# Interface edits in an antibody Fv against HycH

The target was the formate hydrogenlyase maturation protein HycH from Gammaproteobacteria.

Target sequence: MADQVFFYRLSRKFVDEQFDVPEEAKEVMYYSLAIGHHLGIVDCLSADLVCPLTGYRDWVAKLPEGSEARRKMEGFLTFGEITVYREHCHMLACAFDRLRKAQGVLDEQQLGWTDTFMDQLTALYNDPHMYLMVRSR

Starting Fv, with VH and VL each numbered sequentially: VH: EVQLVQSGAEVKKPGESLKISCKGSGYKFTYYIIGWVRQMPGKGLEWMGMIIPSNSETYYSEKFKVQVTISADKSISTAYLQWSSLKASDTAMYYCARQGRNILEPLGYWGQGTLVTVSS VL: DIVMTQTPLSLSVTPGQPASISCRSSQSLVYSDGYTGLHWYLQKPGQSPQLLIYEASNRYSGVPDRFSGSGSGTDFTLKISRVEAEDVGVYYCMQSLNTIYTFGQGTKVEIK

The predicted pose of the binder on its target:
């Protein structure tokens, strides 16, 4: 739905041509993805965080104006989709860690979103096959 | 909330095998590395190595590379440290530790420690 | 492995007085993305280690503001502005630049 924001944690290991996926399994994977199910790639289409669009906008506006982190997250609002890779993790983690430590800035819901997002960033940083996609659907 | 609970103390003889455990709870086990730290009696902390549970990759300090095996069973959220043949010099406290909430905070959560005593 | 050298190895402090612990690494701990892989831990008597300072200067949750960290590159310092009885224990610096971490030797802090 256009009124929600979905944070998908994906893995190149199962859908990237550089990884060993048997040719016979590729059709099953494509079919599974088309109906919202996937075999052996559950982590690559898991939406671990879902928030309302208005909530996302308000949350991102709490990041320092002009910061790289804010520009990255605002990219979703401008383009409808952003991709987060390992090279973005430290910059984003620094920004959101500082934000959640600031007294009275984030409400309880936004703190929960921040904690979940920070979990996703940690997973991306630890596993080089993983990346994150933020989408409206 | 986040907890790392280690198996109980062990008293062993040289040459025996041993596998100690570290069970994680209160978090998504596969998201975070688990590391192992040795502390010999009266001595400082020594990094042994770690495992990435999502893909089972392991990284060892050169000192420990051939002496121990680190593994994990993600179906029960448990990491393991294992010796095939203990030596008296393996007498130590062994801690497991997990990253904090993000990559900025390595070893933010610690188990209670497992005392291993190896004597003739 | 990156060698971490702490000084002093032992420190005896009058309550209420400041304390300072130095940590030096054999190579720079600043990663290309700005990550500073230097952290401070305290192990109180009979306890597991606990994180005090991450990335050189950031206090971990629940750590009093009398603890502060500073430094960059290869030289780092932990300061306690006013030592209290509960601060007794062994302080370690630790580097996490790559997949192989290293602790300093430890600095034992005691109350006179």
């Amino acid at each position: 739905m256009a009124d929600q924001v979905f944070f998908y944690r994906l893995s190149r290991k199962f859908v990237d041509e550089q990884f060993d996926v048997p040719e016979e399994a590729k059709e099953v994977m494509y079919y599974s993805l088309a109906i919202g199910h996937h075999l052996g790639i559950v982590d690559c289409l898991s939406a671990d965080l879902v928030c309302p669009l208005t909530g996302y906008r308000d949350w991102v506006a709490k990041l320092p104006e002009g910061s790289e982190a804010r520009r990255k997250m605002e990219g979703f609002l401008t383009f409808g989709e952003i991709t987060v890779y390992r090279e973005h993790c430290h910059m984003l983690a620094c920004a959101f860690d500082r934000l959640r430590k600031a007294q009275g800035v984030l409400d309880e819901q936004q703190l929960g979103w921040t904690d979940t997002f920070m979990d996703q960033l940690t997973a991306l940083y630890n596993d080089p096959h993983m990346y994150l996609m933020v989408r409206s659907r | 909330e986040v907890q790392l609970v280690q198996s109980g103390a062990e008293v062993k003889k040289p040459g025996e095998s041993l596998k100690i455990s570290c069970k994680g709870s209160g978090y998504k086990f596969t998201y975070y590395i688990i590391g192992w730290v040795r502390q010999m009696p009266g001595k400082g902390l020594e990094w042994m190595g770690m495992i990435i549970p999502s893909n089972s990759e392991t990284y060892y300090s050169e000192k420990f590379k051939v002496q121990v095996t680190i593994s994990a069973d993600k179906s029960i959220s448990t990491a393991y440290l294992q010796w095939s043949s203990l030596k008296a010099s393996d007498t130590a406290m062994y801690y497991c530790a997990r990253q904090g909430r993000n990559i900025l905070e390595p070893l933010g959560y610690w188990g209670q420690g497992t005392l291993v005593t190896v004597s003739s | 492995d990156i060698v971490m050298t702490q000084t002093p190895l032992s420190l005896s402090v009058t309550p209420g007085q400041p304390a300072s612990i130095s940590c030096r690494s054999s190579q720079s701990l600043v990663y290309s993305d700005g990550y500073t892989g230097l952290h401070w831990y305290l192990q109180k008597p009979g306890q597991s280690p606990q994180l005090l300072i991450y990335e050189a200067s950031n206090r971990y949750s629940g750590v009093p503001d009398r603890f502060s960290g500073s430094g960059s590159g290869t030289d780092f310092t932990l300061k306690i502005s006013r030592v209290e009885a509960e601060d007794v224990g062994v302080y370690y610096c630790m580097q996490s630049l790559n997949t192989i971490y290293t602790f300093g030797q430890g600095t034992k802090v005691e109350i006179k």

All structures and binding outcomes were computational estimates, and none was measured.

## VL N58E

Relative to the starting design, VL N58E improved predicted binding. In CDR-L2, Asn58 had only grazed target Lys101, whereas glutamate formed a salt bridge with it, suggesting that a longer, acidic side chain suited this basic stretch of helix. Contacts with target His90 also rearranged. This variant became the current lead.

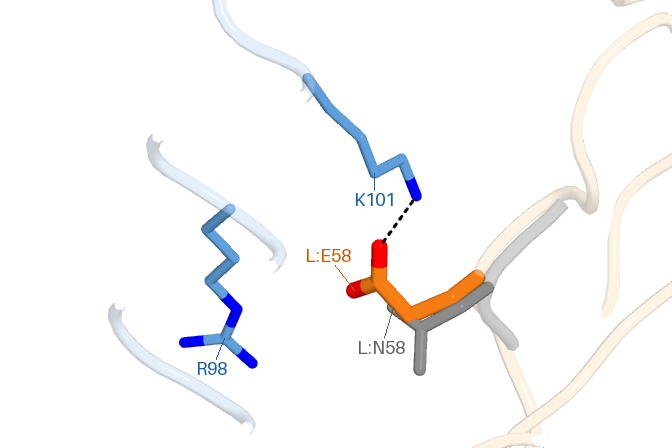
VL N58E near target Arg98 and Lys101, with the old side chain gray, the new one orange and target residues blue. The close-ups each come from a single predicted structure, whose polar contacts are dashed; the description keeps to bonds found in a majority of the models.

## VH N102H/L104Q

The CDR-H3 edits VH N102H/L104Q made the Fv bind far worse in the prediction. His102 hydrogen-bonded to the backbone of target Ala93 and Cys94, replacing a bond to Asp97. Gln104 packed against target His90 instead of Ala93, Cys94 and Asp97. The pose shifted and the VL Glu58 salt bridge disappeared, perhaps because the loop could not accommodate the altered shape and polarity.

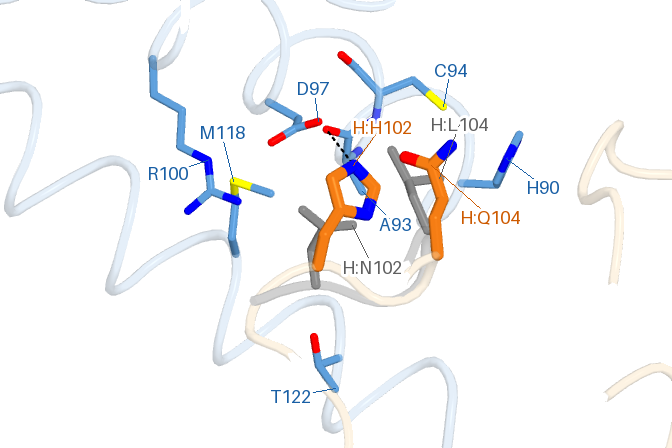
VH N102H/L104Q with target His90, Ala93, Cys94, Asp97 and Met118.

## VH Q99H

With VH Q99H, the modelled association deteriorated sharply. Gln99 in CDR-H3 had hydrogen-bonded to target Asn126, which histidine scarcely reached. The rigid ring probably could not place a polar atom where the flexible amide had.

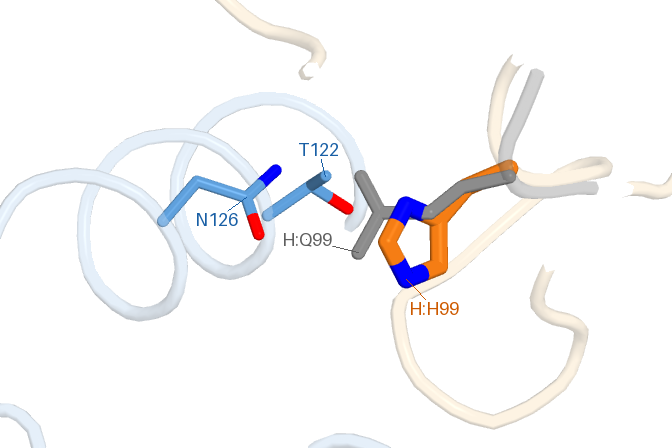
VH Q99H beside target Thr122 and Asn126.

## VH S54N

For the variant carrying VH S54N, predicted association was about on par with the current lead. Both small polar residues hydrogen-bonded from CDR-H2 to target Asp127, consistent with a conservative exchange. Serine was retained.

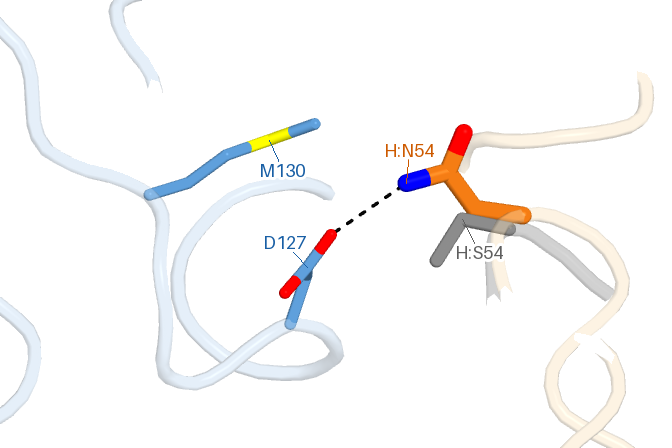
VH S54N near target Asp127 and Met130.

## VH N102P

In a word, the prediction for VH N102P was worse. In the current lead, Asn102 hydrogen-bonded to target Asp97 and lay against Met118. Proline touched both but could not donate a hydrogen bond, and neighbouring VH Arg101 lost its packing against target Arg100. Either loss may have contributed.

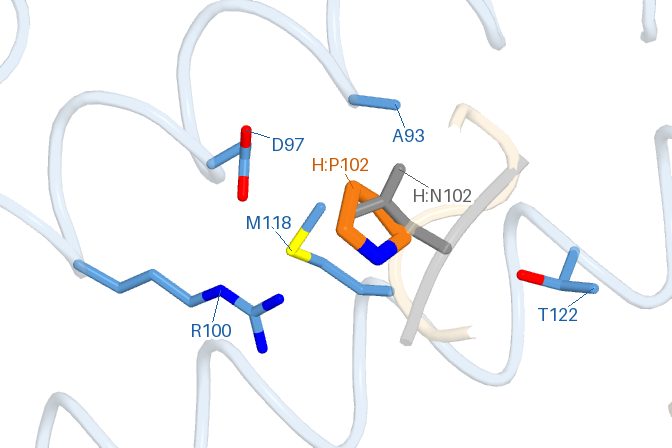
VH N102P among target Asp97, Arg100 and Met118.

## VH I103P/VL R59N

Compared with the current lead, VH I103P/VL R59N improved computed binding. In CDR-H3, Pro103 kept the contacts with target Ala93, Thr122 and Tyr125 and exchanged Cys89 and His90 for Leu121. The backbone hydrogen bond between VL position 59 and target Lys101 persisted. VH Arg101 gained a backbone hydrogen bond with target Arg100, although VH Ser54, VH Asn102 and VL Tyr54 lost hydrogen bonds. Proline may have stiffened a suitable loop shape, but neither edit was tested alone. Both were carried forward.

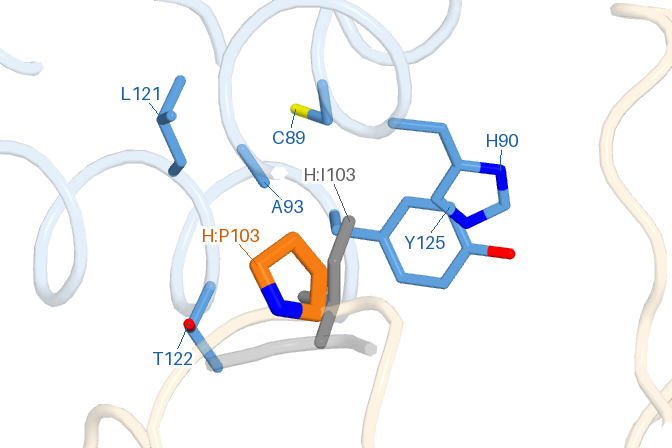
VH I103P with target Cys89, His90, Ala93, Leu121, Thr122 and Tyr125.

## VH Y31V/L104I

VH Y31V/L104I was predicted to make the Fv bind much more weakly. In CDR-H1, Tyr31 had lain against target Arg9 and hydrogen-bonded to it and Asp48, while valine reached neither. Ile104 touched target His90 as leucine had. Loss of the large aromatic ring was a plausible cause, although the altered branching at VH position 104 could not be excluded.

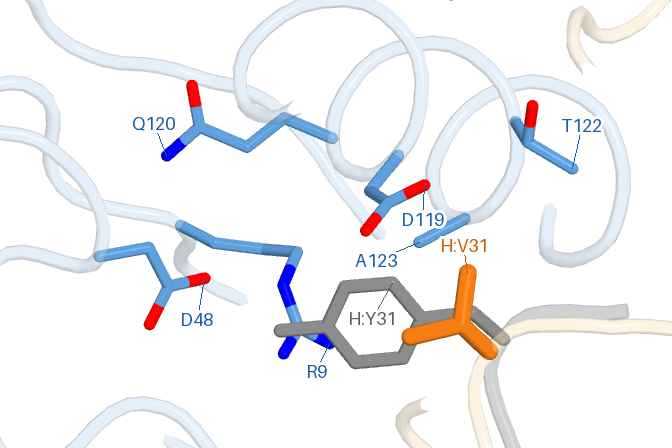
VH Y31V near target Arg9, Asp48, Asp119, Thr122 and Ala123.

## VH Y31M/N102M

With VH Y31M/N102M, the expected association fell steeply. Met31 still touched target Arg9 but lost the packing with Ala123 and the hydrogen bonds, including the backbone bond with target Asn126. Met102 moved from target Met118 to Thr122 and Tyr125, and adjacent CDR-H3 contacts rearranged. A flexible chain may have replaced the ring poorly, or the loop disturbance may have dominated.

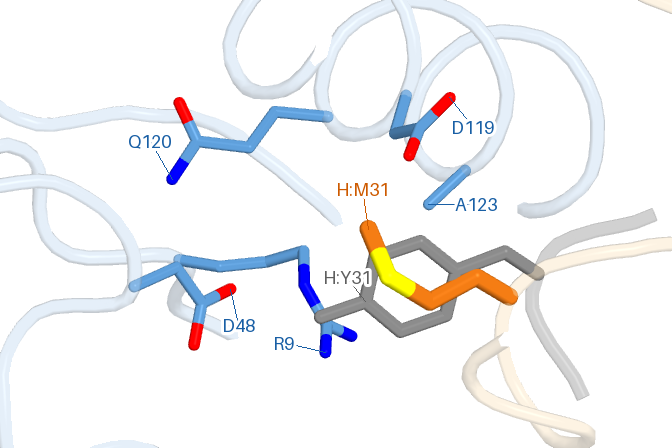
VH Y31M beside target Arg9, Asp48, Asp119, Gln120 and Ala123.

## VH R101Y/VL Y35P

For the variant carrying VH R101Y/VL Y35P, modelled association was strongly disfavored relative to the current lead. Tyr101 left target Arg100 for Met118 and Asp119, hydrogen-bonding to the latter, while Pro35 in CDR-L1 still touched target His90. The Fv adopted a different pose, so the cost could not be traced to a single contact.

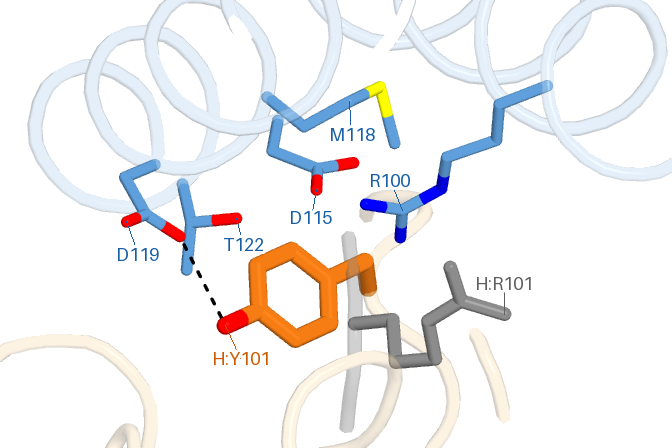
VH R101Y with target Arg100, Asp115, Met118 and Asp119.

## VH Y32R/VL Y31V

Put briefly, VH Y32R/VL Y31V was far worse in the prediction. In CDR-H1, Arg32 replaced tyrosine's hydrogen bond and packing at target Asp119 with a salt bridge. VL position 31 had no stable target contact before or after. Elsewhere, VL Glu58 lost the salt bridge it made to target Arg98 in the current lead, and VL Asn59 lost its bond to target Lys101. The new charge pair apparently did not compensate.

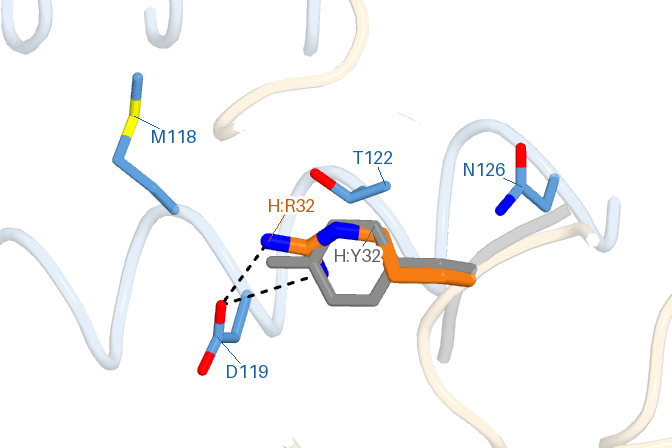
VH Y32R near target Met118, Asp119, Thr122 and Asn126.

## VH R101G/VL E58N

Against the current lead, VH R101G/VL E58N greatly reduced predicted binding. Gly101 gave up the packing and backbone hydrogen bond at target Arg100, and Asn58 could not sustain the salt bridge to target Arg98. Both losses plausibly mattered, and new CDR-H2 contacts with target Asn126 and Asp127 did not rescue the variant.

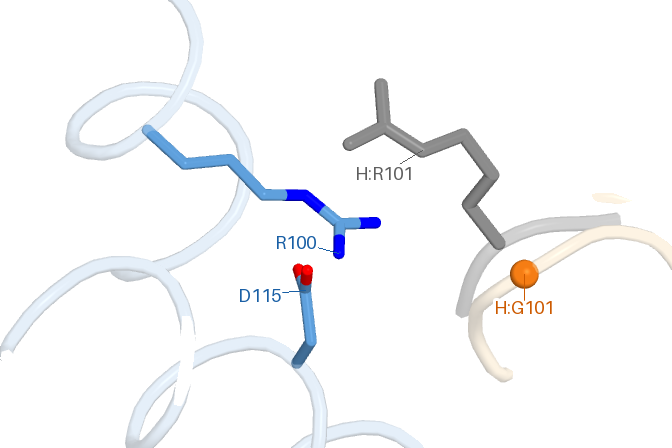
VH R101G beside target Arg100 and Asp115.

## VH Y31F/VL Y31D

VH Y31F/VL Y31D made the Fv bind better in the model. Phe31 preserved the packing against target Arg9, Asp119 and Ala123 and the backbone bond with Asn126, so the tyrosine hydroxyl's hydrogen bonds appeared dispensable. VL Asp31 only brushed target His90. These contacts did not explain the gain or show which edit supplied it. The variant became the current lead.

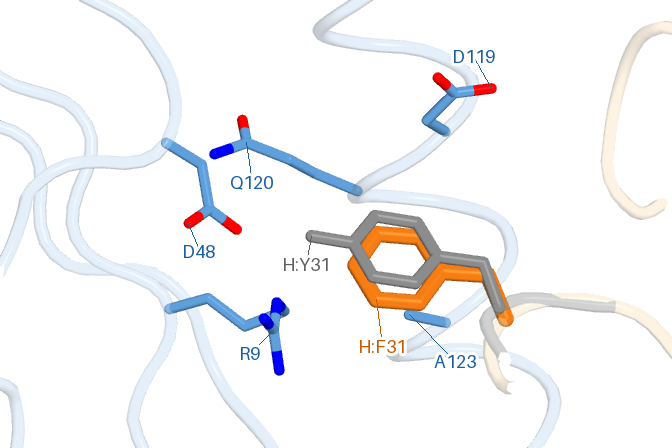
VH Y31F with target Arg9, Asp48, Asp119 and Ala123.

## VH R101W/VL Y54R

With VH R101W/VL Y54R, computed association declined severely. Trp101 still lay against target Arg100 but lost the backbone bond there, along with the salt bridge that arginine made to target Asp115 in the current lead. In the VL framework, Arg54 lost tyrosine's hydrogen bond to target Asp97 and only skimmed Cys94. Bulk seemed a poor substitute for these polar contacts.

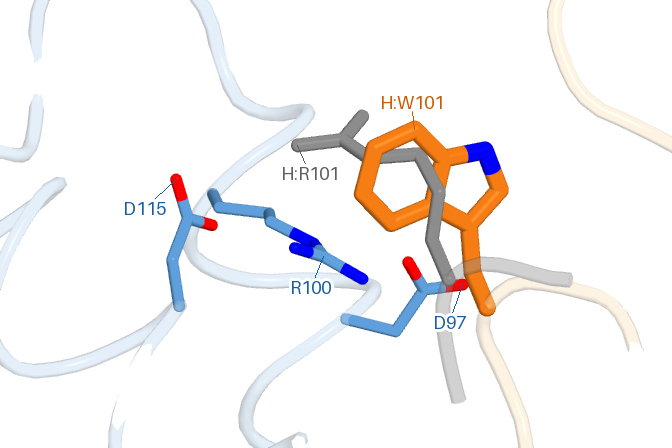
VH R101W near target Asp97, Arg100 and Asp115.

## VH Y32R/Q99P

For the variant carrying VH Y32R/Q99P, predicted association was heavily disfavored. The edits removed side chains that had hydrogen-bonded to target Asp119 and Asn126, respectively. The complex could not be modelled reliably, so the new contacts remained unknown.

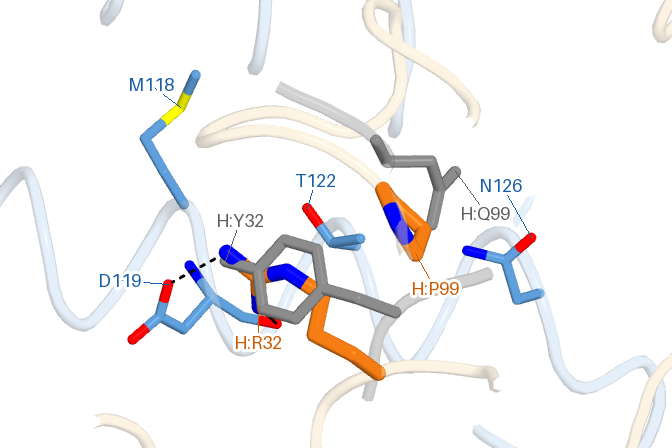
VH Y32R/Q99P with target Met118, Asp119, Thr122 and Asn126.

## VH Q99H/N102V

In short, the prediction for VH Q99H/N102V was much worse. His99 again lost the hydrogen bond to target Asn126, Val102 barely reached target Met118, and VH Arg101 disengaged from target Arg100. Since Q99H alone had been very costly in an earlier lead, it probably explained much of the decline.

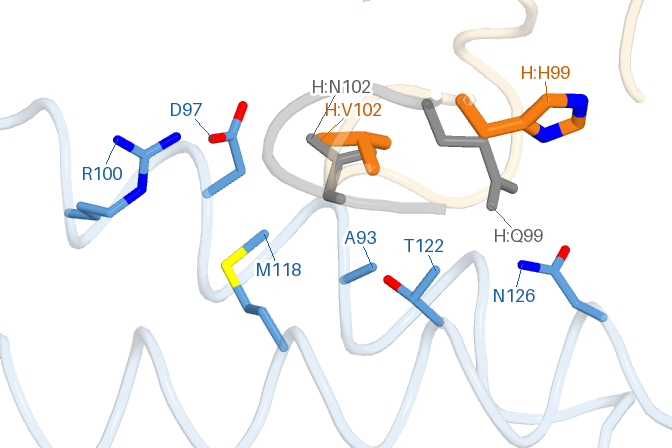
VH Q99H/N102V among target Arg100, Met118, Thr122 and Asn126.

## VH Y31F/I103P with VL Y31D/N58E/R59N

The best design overall combined these edits. Its predicted binding was far better than that of the starting Fv, and its interface was modelled with confidence.

Final sequence: VH: EVQLVQSGAEVKKPGESLKISCKGSGYKFTFYIIGWVRQMPGKGLEWMGMIIPSNSETYYSEKFKVQVTISADKSISTAYLQWSSLKASDTAMYYCARQGRNPLEPLGYWGQGTLVTVSS VL: DIVMTQTPLSLSVTPGQPASISCRSSQSLVDSDGYTGLHWYLQKPGQSPQLLIYEASENYSGVPDRFSGSGSGTDFTLKISRVEAEDVGVYYCMQSLNTIYTFGQGTKVEIK

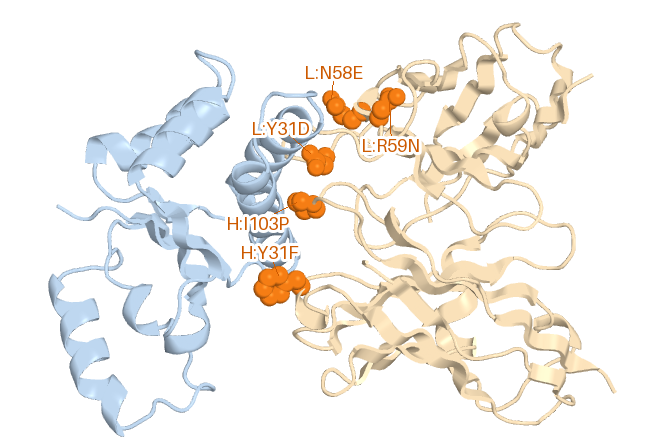
The final complex, with HycH pale blue, the Fv pale orange and side chains that differ from the start as orange spheres.

The predictions favored a binder that laid CDR-H1 and CDR-H3 against the target's helices. In VH, they preferred an aromatic ring at position 31 against target Arg9 and Ala123, with no need for a hydroxyl, together with Tyr32 at target Asp119 and Gln99 at target Asn126. VH Arg101 bridged to target Asp115 and packed against Arg100 despite their like charges. Beside it, VH Asn102 covered target Met118, while nonpolar VH Pro103 and Leu104 occupied the surface around target Ala93. In VL, the clearest preference was for glutamate at position 58, facing target Arg98 or Lys101, accompanied by Tyr35 at target His90 and Tyr54 at target Asp97.

The predictions tolerated asparagine at VH position 54 but disfavored histidine at 99 and proline at 102. Variants that removed the ring at VH position 31 or 32, or replaced VH Arg101, VH Leu104, VL Tyr35 or VL Tyr54, also fared poorly, although that evidence came only from paired edits. Overall, the predictions favored adding complementary charge at CDR-L2 while preserving the aromatic packing of CDR-H1 and the polar contacts of VH Gln99 and Arg101.